# Side-chain swaps in a nanobody against ferrous iron transport protein A

The target is ferrous iron transport protein A from Rhodococcus sp. D2-41.

Target sequence: MNLPRRRGGTGLAAAQVGVLVRLGAVEVDGTERLRLAEFGLRPGAVVTVLSHTAGGGRLVGFGANRIVLDRRTAGRLTVEGVA

Starting nanobody, numbered sequentially along the chain: QVQLQESGGGLVQAGGSLRLSCAASGNPIRYLAVGWYRQAPGKERELVASISRGGSTNYADSVKGRFTISRDNAKNTVYLQMNSLKPEDTAVYYCAAVFGLGEDIEQIKEEDFAYWGQGTQVTVSS

Predicted structure:
């Protein structure tokens, strides 16, 4: 039974720069999930990857807010298209 | 939202020292990567020093060995200690910050910073 979490690499780390995506499952531990939620990064949030940082992280925008996520954390935020 | 306020600028003779402070309010600085930038008249703004949430530092070549960036999370403040000042260090110095989450977030580009202070003038006379 292989698991449905598919294809790994489909998280926010793989999202195209400039494309709106909707967060799905936030597959990080409870402490980091709470920190993400404090910034508004919860399932259902609509976000955009604005750029890749020099260290391989992602600058993520949602509304007027910006946060840099390292590559591992960005990869654990699942995404789906919004349109 | 995060508000940043720089302080500690002023007039100093070449060879002197100044300590700039960047006080943050609105959110704890422990969630922030912070950089100091400067802009001299007629020049583009340039990175001087940056510090990650985990304490990793980066410096412009022109200031290595003379400037030190540090953070004090308990005081919600980042400092820039500037020693051996030269007339070419004359500029408005700006503090910039962005939230970061994950392990140490390496080098942040100028366009990645979301919050900027109003600047503090440093003038080094010869």
């Amino acid at each position: 039974m292989n698991l449905p979490r598919r294809r790994g690499g489909t998280g926010l780390a793989a999202a195209q720069v400039g494309v709106l995506v909707r967060l799905g499952a936030v597959e990080v531990d409870g402490t980091e999930r709470l920190r993400l939620a404090e910034f508004g990064l919860r399932p259902g949030a609509v976000v955009t990857v604005l750029s890749h940082t020099a260290g391989g992280g992602r600058l993520v925008g949602f509304g007027a807010n910006r946060i840099v996520l390292d590559r591992r954390t960005a990869g654990r935020l699942t995404v789906e298209g919004v349109a | 939202q995060v508000q940043l306020q720089e302080s500690g600028g002023g007039l100093v003779q070449a060879g002197g020292s100044l300590r700039l402070s960047c006080a943050a309010s609105g959110n704890p600085i422990r969630y922030l990567a912070v950089g100091w930038y400067r802009q001299a008249p007629g020049k583009e703004r340039e990175l001087v020093a940056s510090i990650s949430r985990g304490g990793s530092t980066n410096y412009a070549d022109s200031v290595k060995g003379r400037f030190t960036i540090s953070r004090d999370n308990a005081k919600n403040t980042v400092y820039l200690q500037m020693n051996s000042l030269k007339p070419e260090d004359t500029a408005v110095y700006y503090c910039a910050a962005v939230f970061g989450l994950g392990e140490d977030i390496e080098q942040i580009k100028e366009e990645d910073f979301a919050y900027w202070g109003q600047g503090t003038q440093v003038t080094v006379s010869s």

All structures and binding effects here are computed predictions, not measurements.

1. The first variant puts tyrosine in place of Glu106, a residue in the binder's CDR3 loop that rests against target Gly55. For this swap, the model expects binding to hold. The tyrosine finds no lasting partner, so the original contact probably contributes little. The starting design remains the running best.

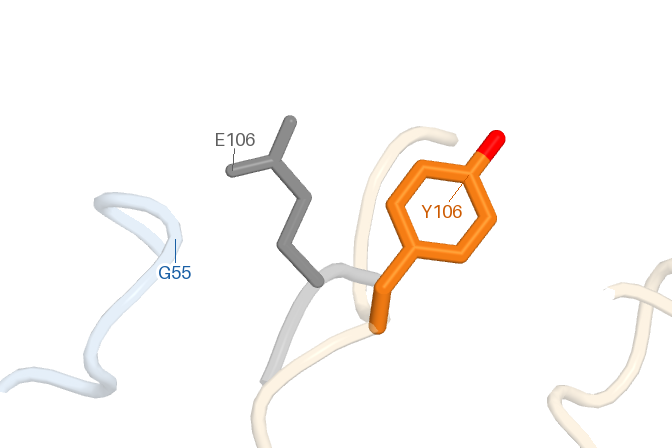
Tyrosine in place of Glu106 near Gly55, with the old side chain gray, the new one orange and target residues blue. These views use one predicted model apiece and draw its polar contacts as dashes; a bond that most other predictions lack is treated as absent in the text.

2. Arginine replaces both Gly102 and Asp112 in CDR3. The glycine grazes target Glu32, Asp70 and Thr73, while the aspartate hydrogen-bonds to target Ser51 and lies against Leu59. Next to the running best, this variant is predicted to bind worse. Its pose is uncertain, and either long, charged side chain could be responsible. Both are dropped.

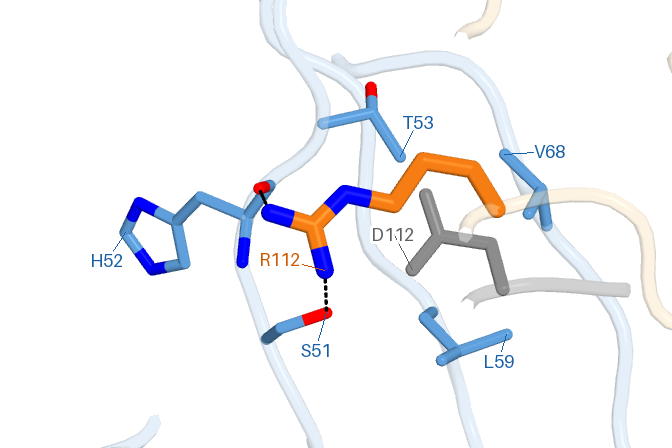
Arginine in place of Asp112, with target Ser51, Thr53 and Leu59.

3. Serine goes in place of Val98, which sits in CDR3 against target Val68. Compared with the running best, the binder shows a predicted loss of affinity. No reliable pose emerges, but a small polar side chain plausibly covers the hydrophobic Val68 less well. Valine stays.

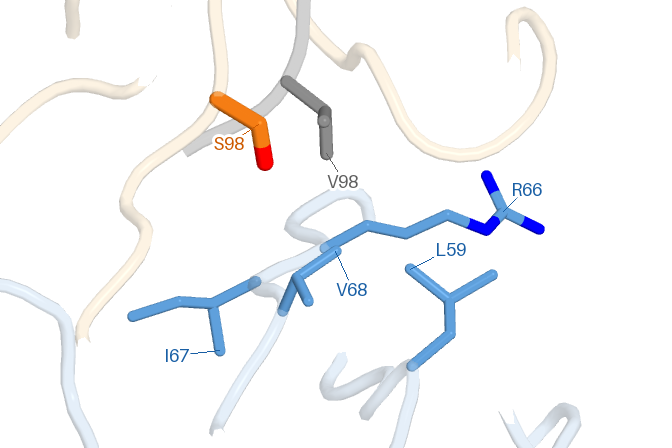
Serine in place of Val98, with target Leu59, Arg66 and Val68.

4. This variant has glutamate in place of Val98, the neighbor of target Val68, and tryptophan in place of Glu111, which brushes target Leu59 and Arg66. With these swaps, modelled binding weakens, and neither is kept. The binder cannot be placed with confidence. Burying a charge beside Val68 could be costly, though the bulky tryptophan may also matter.

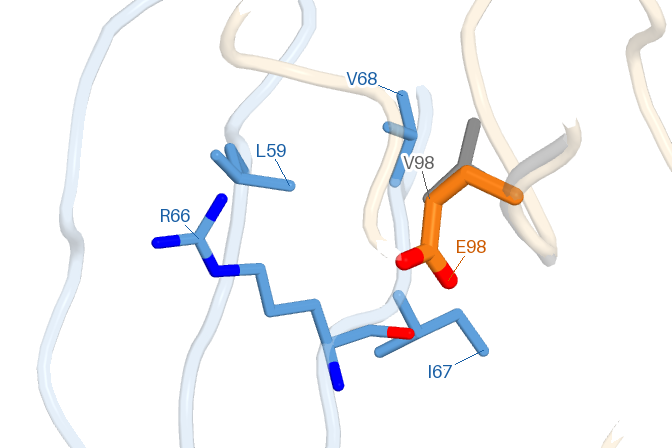
Glutamate in place of Val98, laid onto the earlier design's pose near target Leu59, Arg66 and Val68.

5. Threonine replaces Glu103, which has a backbone hydrogen bond with target Asp70, and phenylalanine replaces Asp112, beside target Ser51 and Leu59. In the presence of both, predicted binding appears unaffected. Thr103 only skims Asp70, while Phe112 gives up the hydrogen bond to Ser51 and lies across Ser51, Thr53 and Leu59. Added packing may offset the lost bonds. The running best stands.

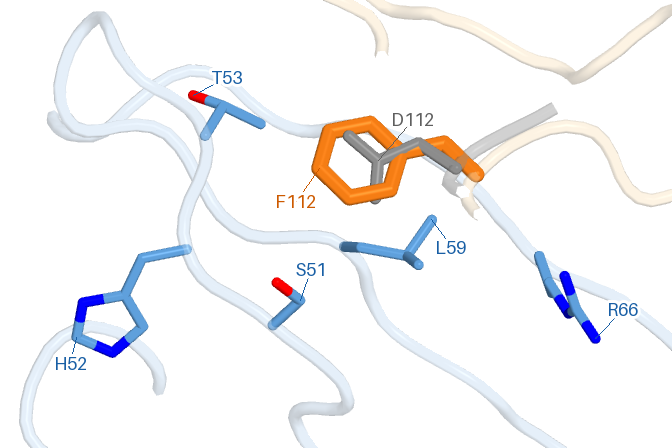
Phenylalanine in place of Asp112, with target Ser51, Thr53 and Leu59.

6. Tyrosine takes the place of Val98, against target Val68, and asparagine that of Gly102, close to target Glu32, Asp70 and Thr73. The modelled interface is plausibly as stable as before. The pose is too uncertain to explain why, so this is weak evidence that position 98 tolerates a ring. Neither swap is adopted.

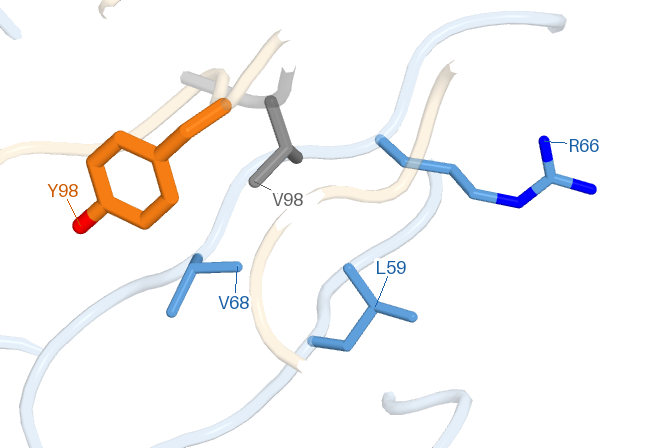
Tyrosine in place of Val98, with target Leu59, Arg66 and Val68.

7. Histidine goes in place of Tyr31, a CDR1 residue touching target Phe39, and arginine in place of Val98, next to target Val68. For this pair, the model expects binding to fall, and it finds no dependable pose. Arginine would bring positive charge near target Arg66, and histidine offers less hydrophobic surface than tyrosine. Either could hurt, and both are discarded.

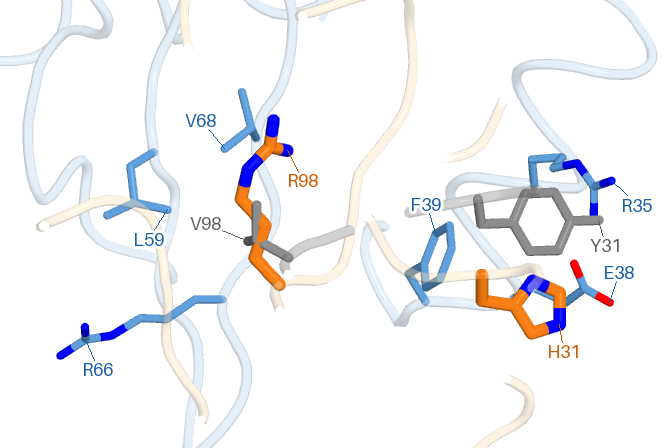
Histidine in place of Tyr31 and arginine in place of Val98, with target Phe39, Arg66 and Val68.

8. The same positions now receive tryptophan in place of Tyr31 and alanine in place of Val98, altering the partners of target Phe39 and Val68. Next to the running best, the variant is predicted to bind worse. Its placement is unresolved. Alanine may be too short to cover Val68, but the tryptophan's effect cannot be separated out. The starting design is retained.

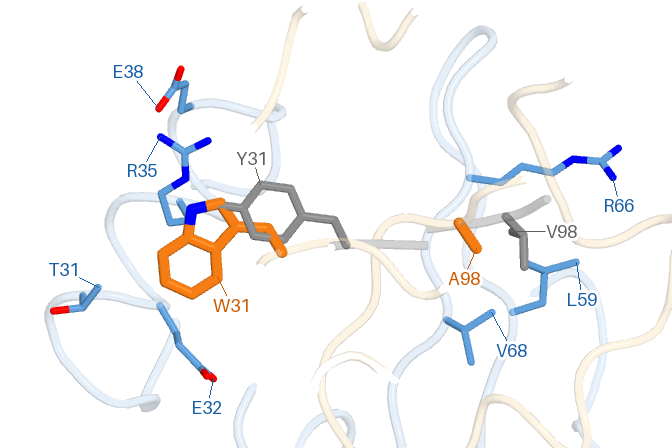
Tryptophan in place of Tyr31 and alanine in place of Val98, with target Arg35, Glu38 and Val68.

9. Isoleucine replaces both Val98, against target Val68, and Phe99, which contacts target Phe39 and Ile67 and pairs its backbone with Val68. Compared with the running best, this binder shows a predicted gain in affinity and takes over that role.

Ile98 reaches target Arg66 as well as Val68, and Ile99 preserves the phenylalanine's contacts. Elsewhere, binder Lys109 meets target Ala54, Asp112 shifts from target Leu59 to Thr53, and Tyr115 hydrogen-bonds to the backbone of target Arg66. Isoleucine is hydrophobic and favors an extended backbone, which may suit pairing with this target strand, though neither swap can be credited alone.

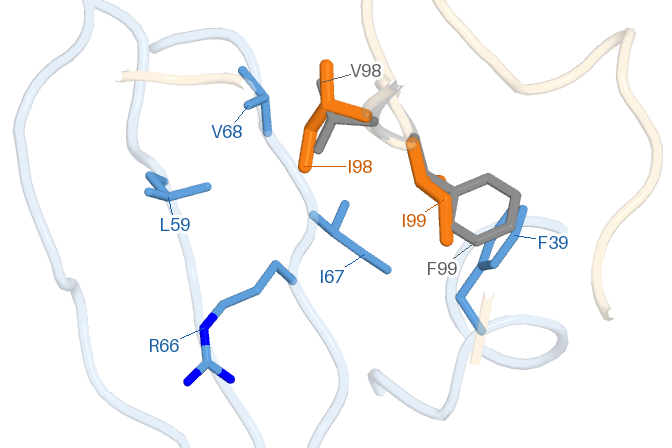
Isoleucine in place of Val98 and Phe99, with target Phe39, Arg66, Ile67 and Val68.

10. Valine replaces Leu101, which now nestles among target Leu36, Phe39, Ile67 and Leu69 and forms backbone hydrogen bonds with Val68 and Asp70. Arginine also replaces Glu103, another backbone partner of Asp70. With these swaps, predicted binding holds steady. Val101 loses Ile67, but the backbone bonds survive at both positions, which may explain the tolerance. The running best is unchanged.

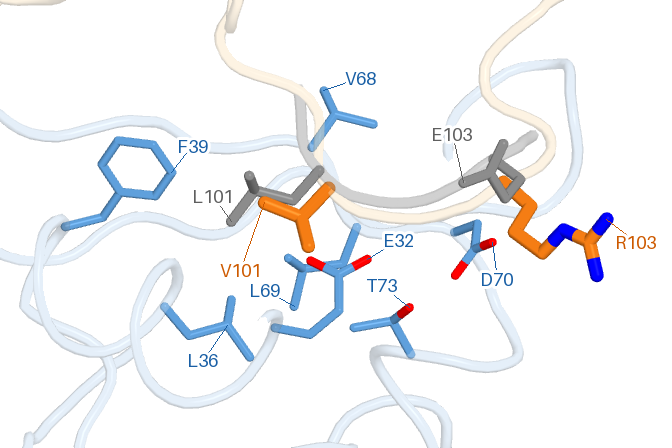
Valine in place of Leu101 and arginine in place of Glu103, with target Leu36, Phe39, Leu69 and Asp70.

11. Glutamate goes in place of Asp112, which touches target Thr53, and leucine in place of Tyr115, which hydrogen-bonds to the backbone of target Arg66. In their presence, predicted binding appears greatly diminished, and no trustworthy pose remains. Leucine has no hydroxyl to offer that backbone, although this variant cannot clear the longer glutamate of blame. Both are set aside.

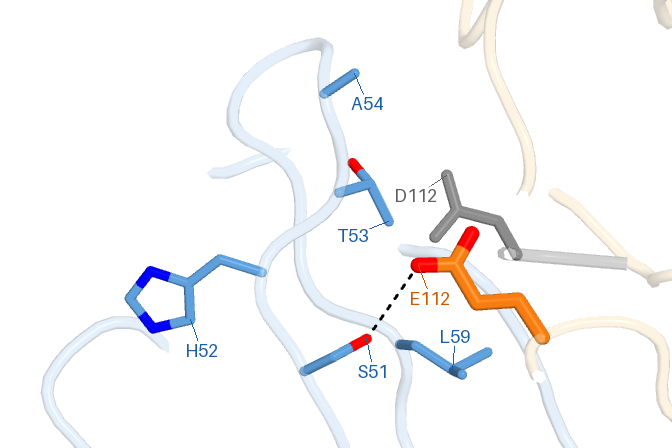
Glutamate in place of Asp112, with target Ser51, Thr53 and Leu59.

12. Glycine replaces Ile98, whose side chain lies against target Arg66 and Val68. The modelled interface is plausibly far less stable, so isoleucine stays. The pose is uncertain, but glycine removes the packing surface and loosens the backbone. Together with the serine result, this suggests that position 98 needs hydrophobic bulk.

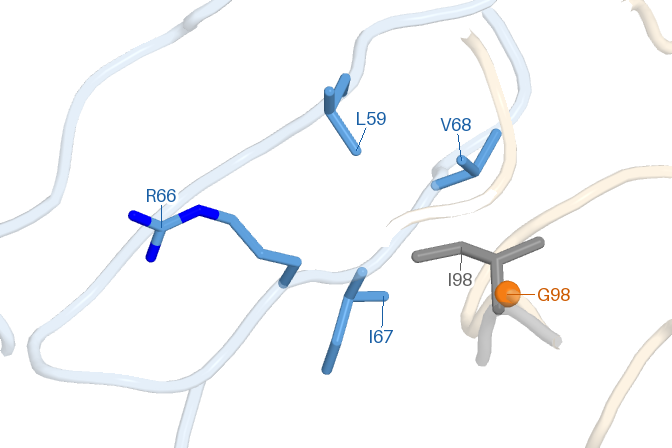
Glycine in place of Ile98, laid onto the earlier design's pose near target Arg66 and Val68.

13. Asparagine replaces Gly102, lightly touching target Glu32, Asp70 and Thr73, and tryptophan replaces Ala114, against target Arg66. For this pair, the model expects binding to fall sharply and settles on no clear pose. Asn102 appeared in variant 6 without a net loss, so crowding by tryptophan is a reasonable but unproven suspect. Neither is carried forward.

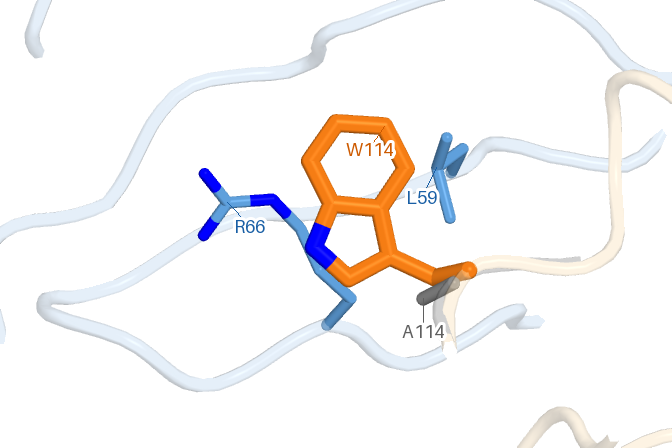
Tryptophan in place of Ala114, laid onto the earlier design's pose near target Leu59 and Arg66.

14. Leucine in place of Tyr115, the hydrogen-bond partner of target Arg66's backbone, is now tested alone. Next to the running best, the variant is predicted to bind far worse, so tyrosine remains. This swap could account for the loss in variant 11 by itself. With no reliable pose, the cause might be either the missing hydroxyl or the ring's lost support for the loop.

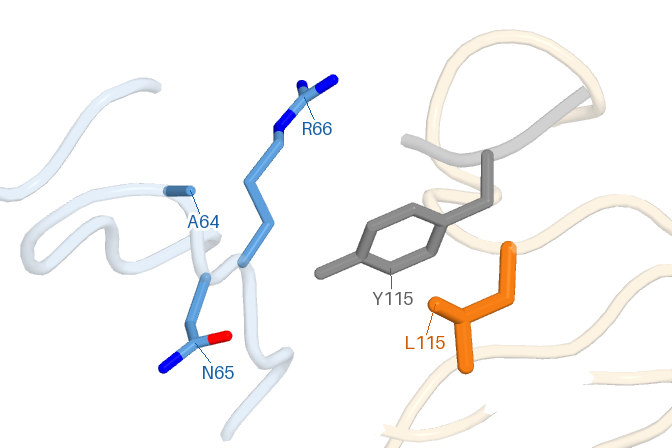
Leucine in place of Tyr115, with target Ala64, Asn65 and Arg66.

15. Alanine goes in place of Gly100, which makes only glancing contact with target Val68. Compared with the running best, the binder shows a predicted gain in affinity, and the swap is carried forward. Ala100 itself still only grazes Val68, but binder Asn27 now meets target Phe39, and Ile108 meets Val68. Alanine restricts backbone motion, so it may steady the stretch of CDR3 that pairs with the target.

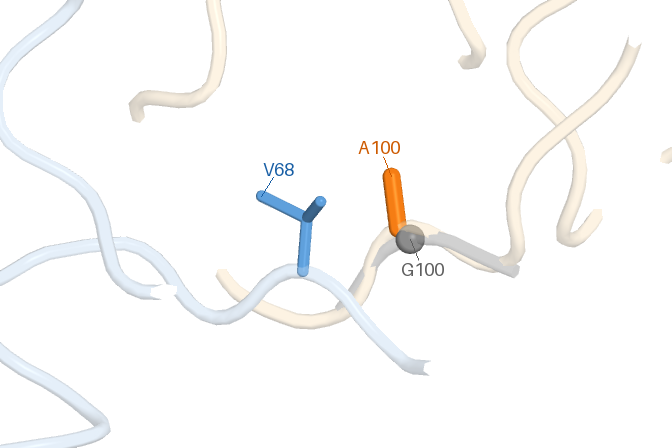
Alanine in place of Gly100, beside target Val68.

16. Methionine replaces Tyr31, now touching target Arg35 and Phe39, and threonine replaces Ile98, now touching target Leu59, Arg66 and Val68. With these swaps, modelled binding weakens greatly, and both are dropped. Met31 keeps the tyrosine's partners, whereas Thr98 retains only Val68. That points toward the smaller, more polar threonine, without ruling out a cost from methionine.

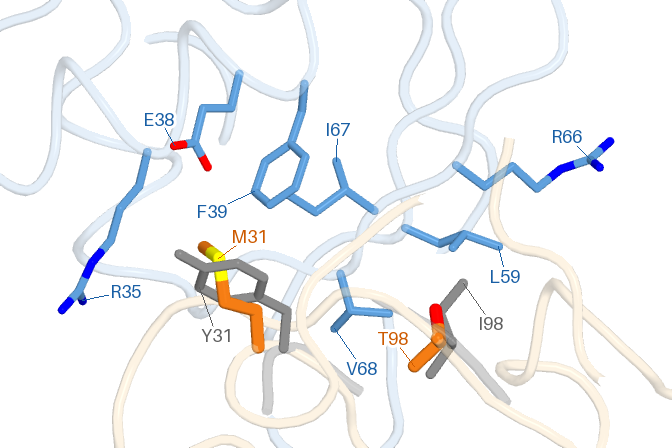
Methionine in place of Tyr31 and threonine in place of Ile98, with target Arg35, Phe39, Leu59, Arg66 and Val68.

17. Leucine takes the place of Gly102, which skims target Glu32, Asp70 and Thr73. In its presence, predicted binding appears diminished. Leu102 presses against Asp70, but binder Leu101 and Glu103 lose their backbone hydrogen bonds to that residue, and Ile105 loses target Val68. The new side chain seems to displace the loop, costing more than its own contact is worth. Glycine stays.

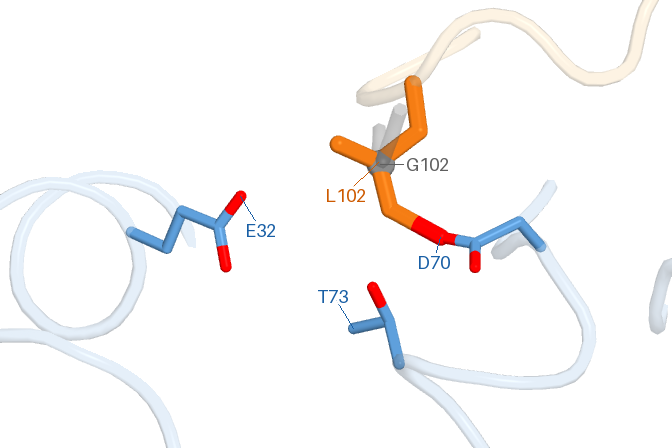
Leucine in place of Gly102, with target Glu32, Asp70 and Thr73.

18. Lysine replaces Ile99, which touches target Phe39 and Ile67 and pairs its backbone with Val68. Arginine replaces Glu103, which has a backbone hydrogen bond with target Asp70 and a salt bridge to target Arg72. The modelled interface is plausibly more stable, and this variant becomes the running best.

Lys99 keeps the isoleucine's contacts, presumably through the hydrocarbon part of its side chain. Arg103 keeps the backbone bond but loses the salt bridge. Binder Glu111 and Phe113 gain backbone hydrogen bonds with target Arg66, while Tyr31 loses target Phe39, Leu101 loses Leu69, and Ala114 loses Arg66. The new bonds may outweigh these losses, but the contacts do not reveal which swap is responsible.

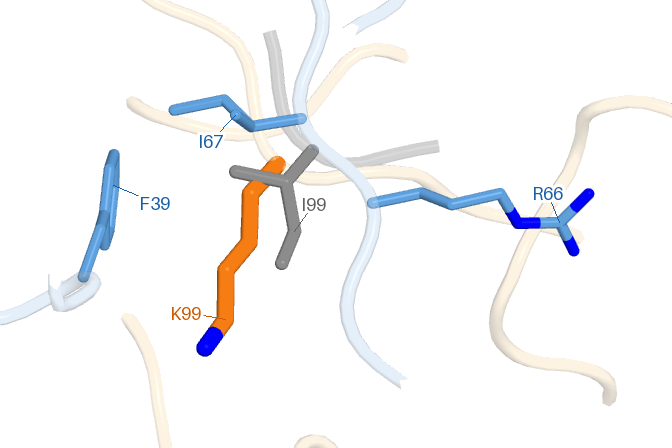
Lysine in place of Ile99, with target Phe39, Arg66 and Ile67.

The best design overall is variant 18, carrying Ile98, Lys99, Ala100 and Arg103. It is predicted to bind far better than the starting nanobody, with a confidently modelled interface.

Final sequence: QVQLQESGGGLVQAGGSLRLSCAASGNPIRYLAVGWYRQAPGKERELVASISRGGSTNYADSVKGRFTISRDNAKNTVYLQMNSLKPEDTAVYYCAAIKALGRDIEQIKEEDFAYWGQGTQVTVSS

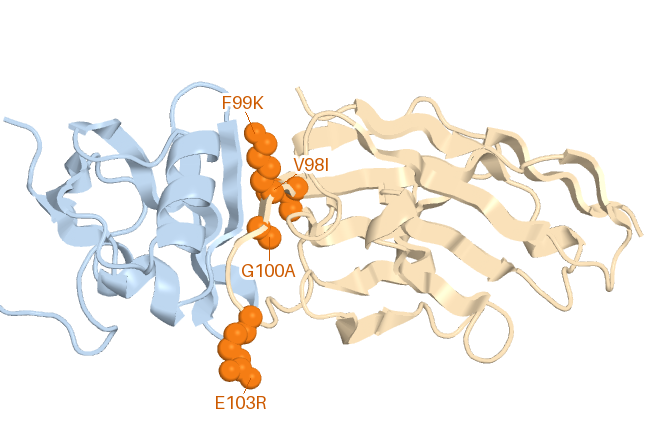
The final complex, with the target pale blue, the binder pale orange and side chains that differ from the start as orange spheres.

For this target, the predictions favor a CDR3 that runs along Arg66 to Asp70, with binder positions 99, 101, 103, 111 and 113 making backbone hydrogen bonds. Position 98 does best with a branched hydrophobic side chain, such as isoleucine, over target Val68, which binder Ile105 and Ile108 also cover. Position 99 needs no ring, since isoleucine and lysine also reach target Phe39 and Ile67. Leucine or valine at 101 suits target Leu36, alanine is preferred to glycine at 100, and positions 103 and 106 appear more forgiving.

The predictions also favor keeping glycine at 102 and tyrosine at 115, even though neither makes a firm contact in the final model. They argue against tiny or small polar residues at 98, leucine at 102 or 115, and, less certainly, charge at 98 or bulk at 114.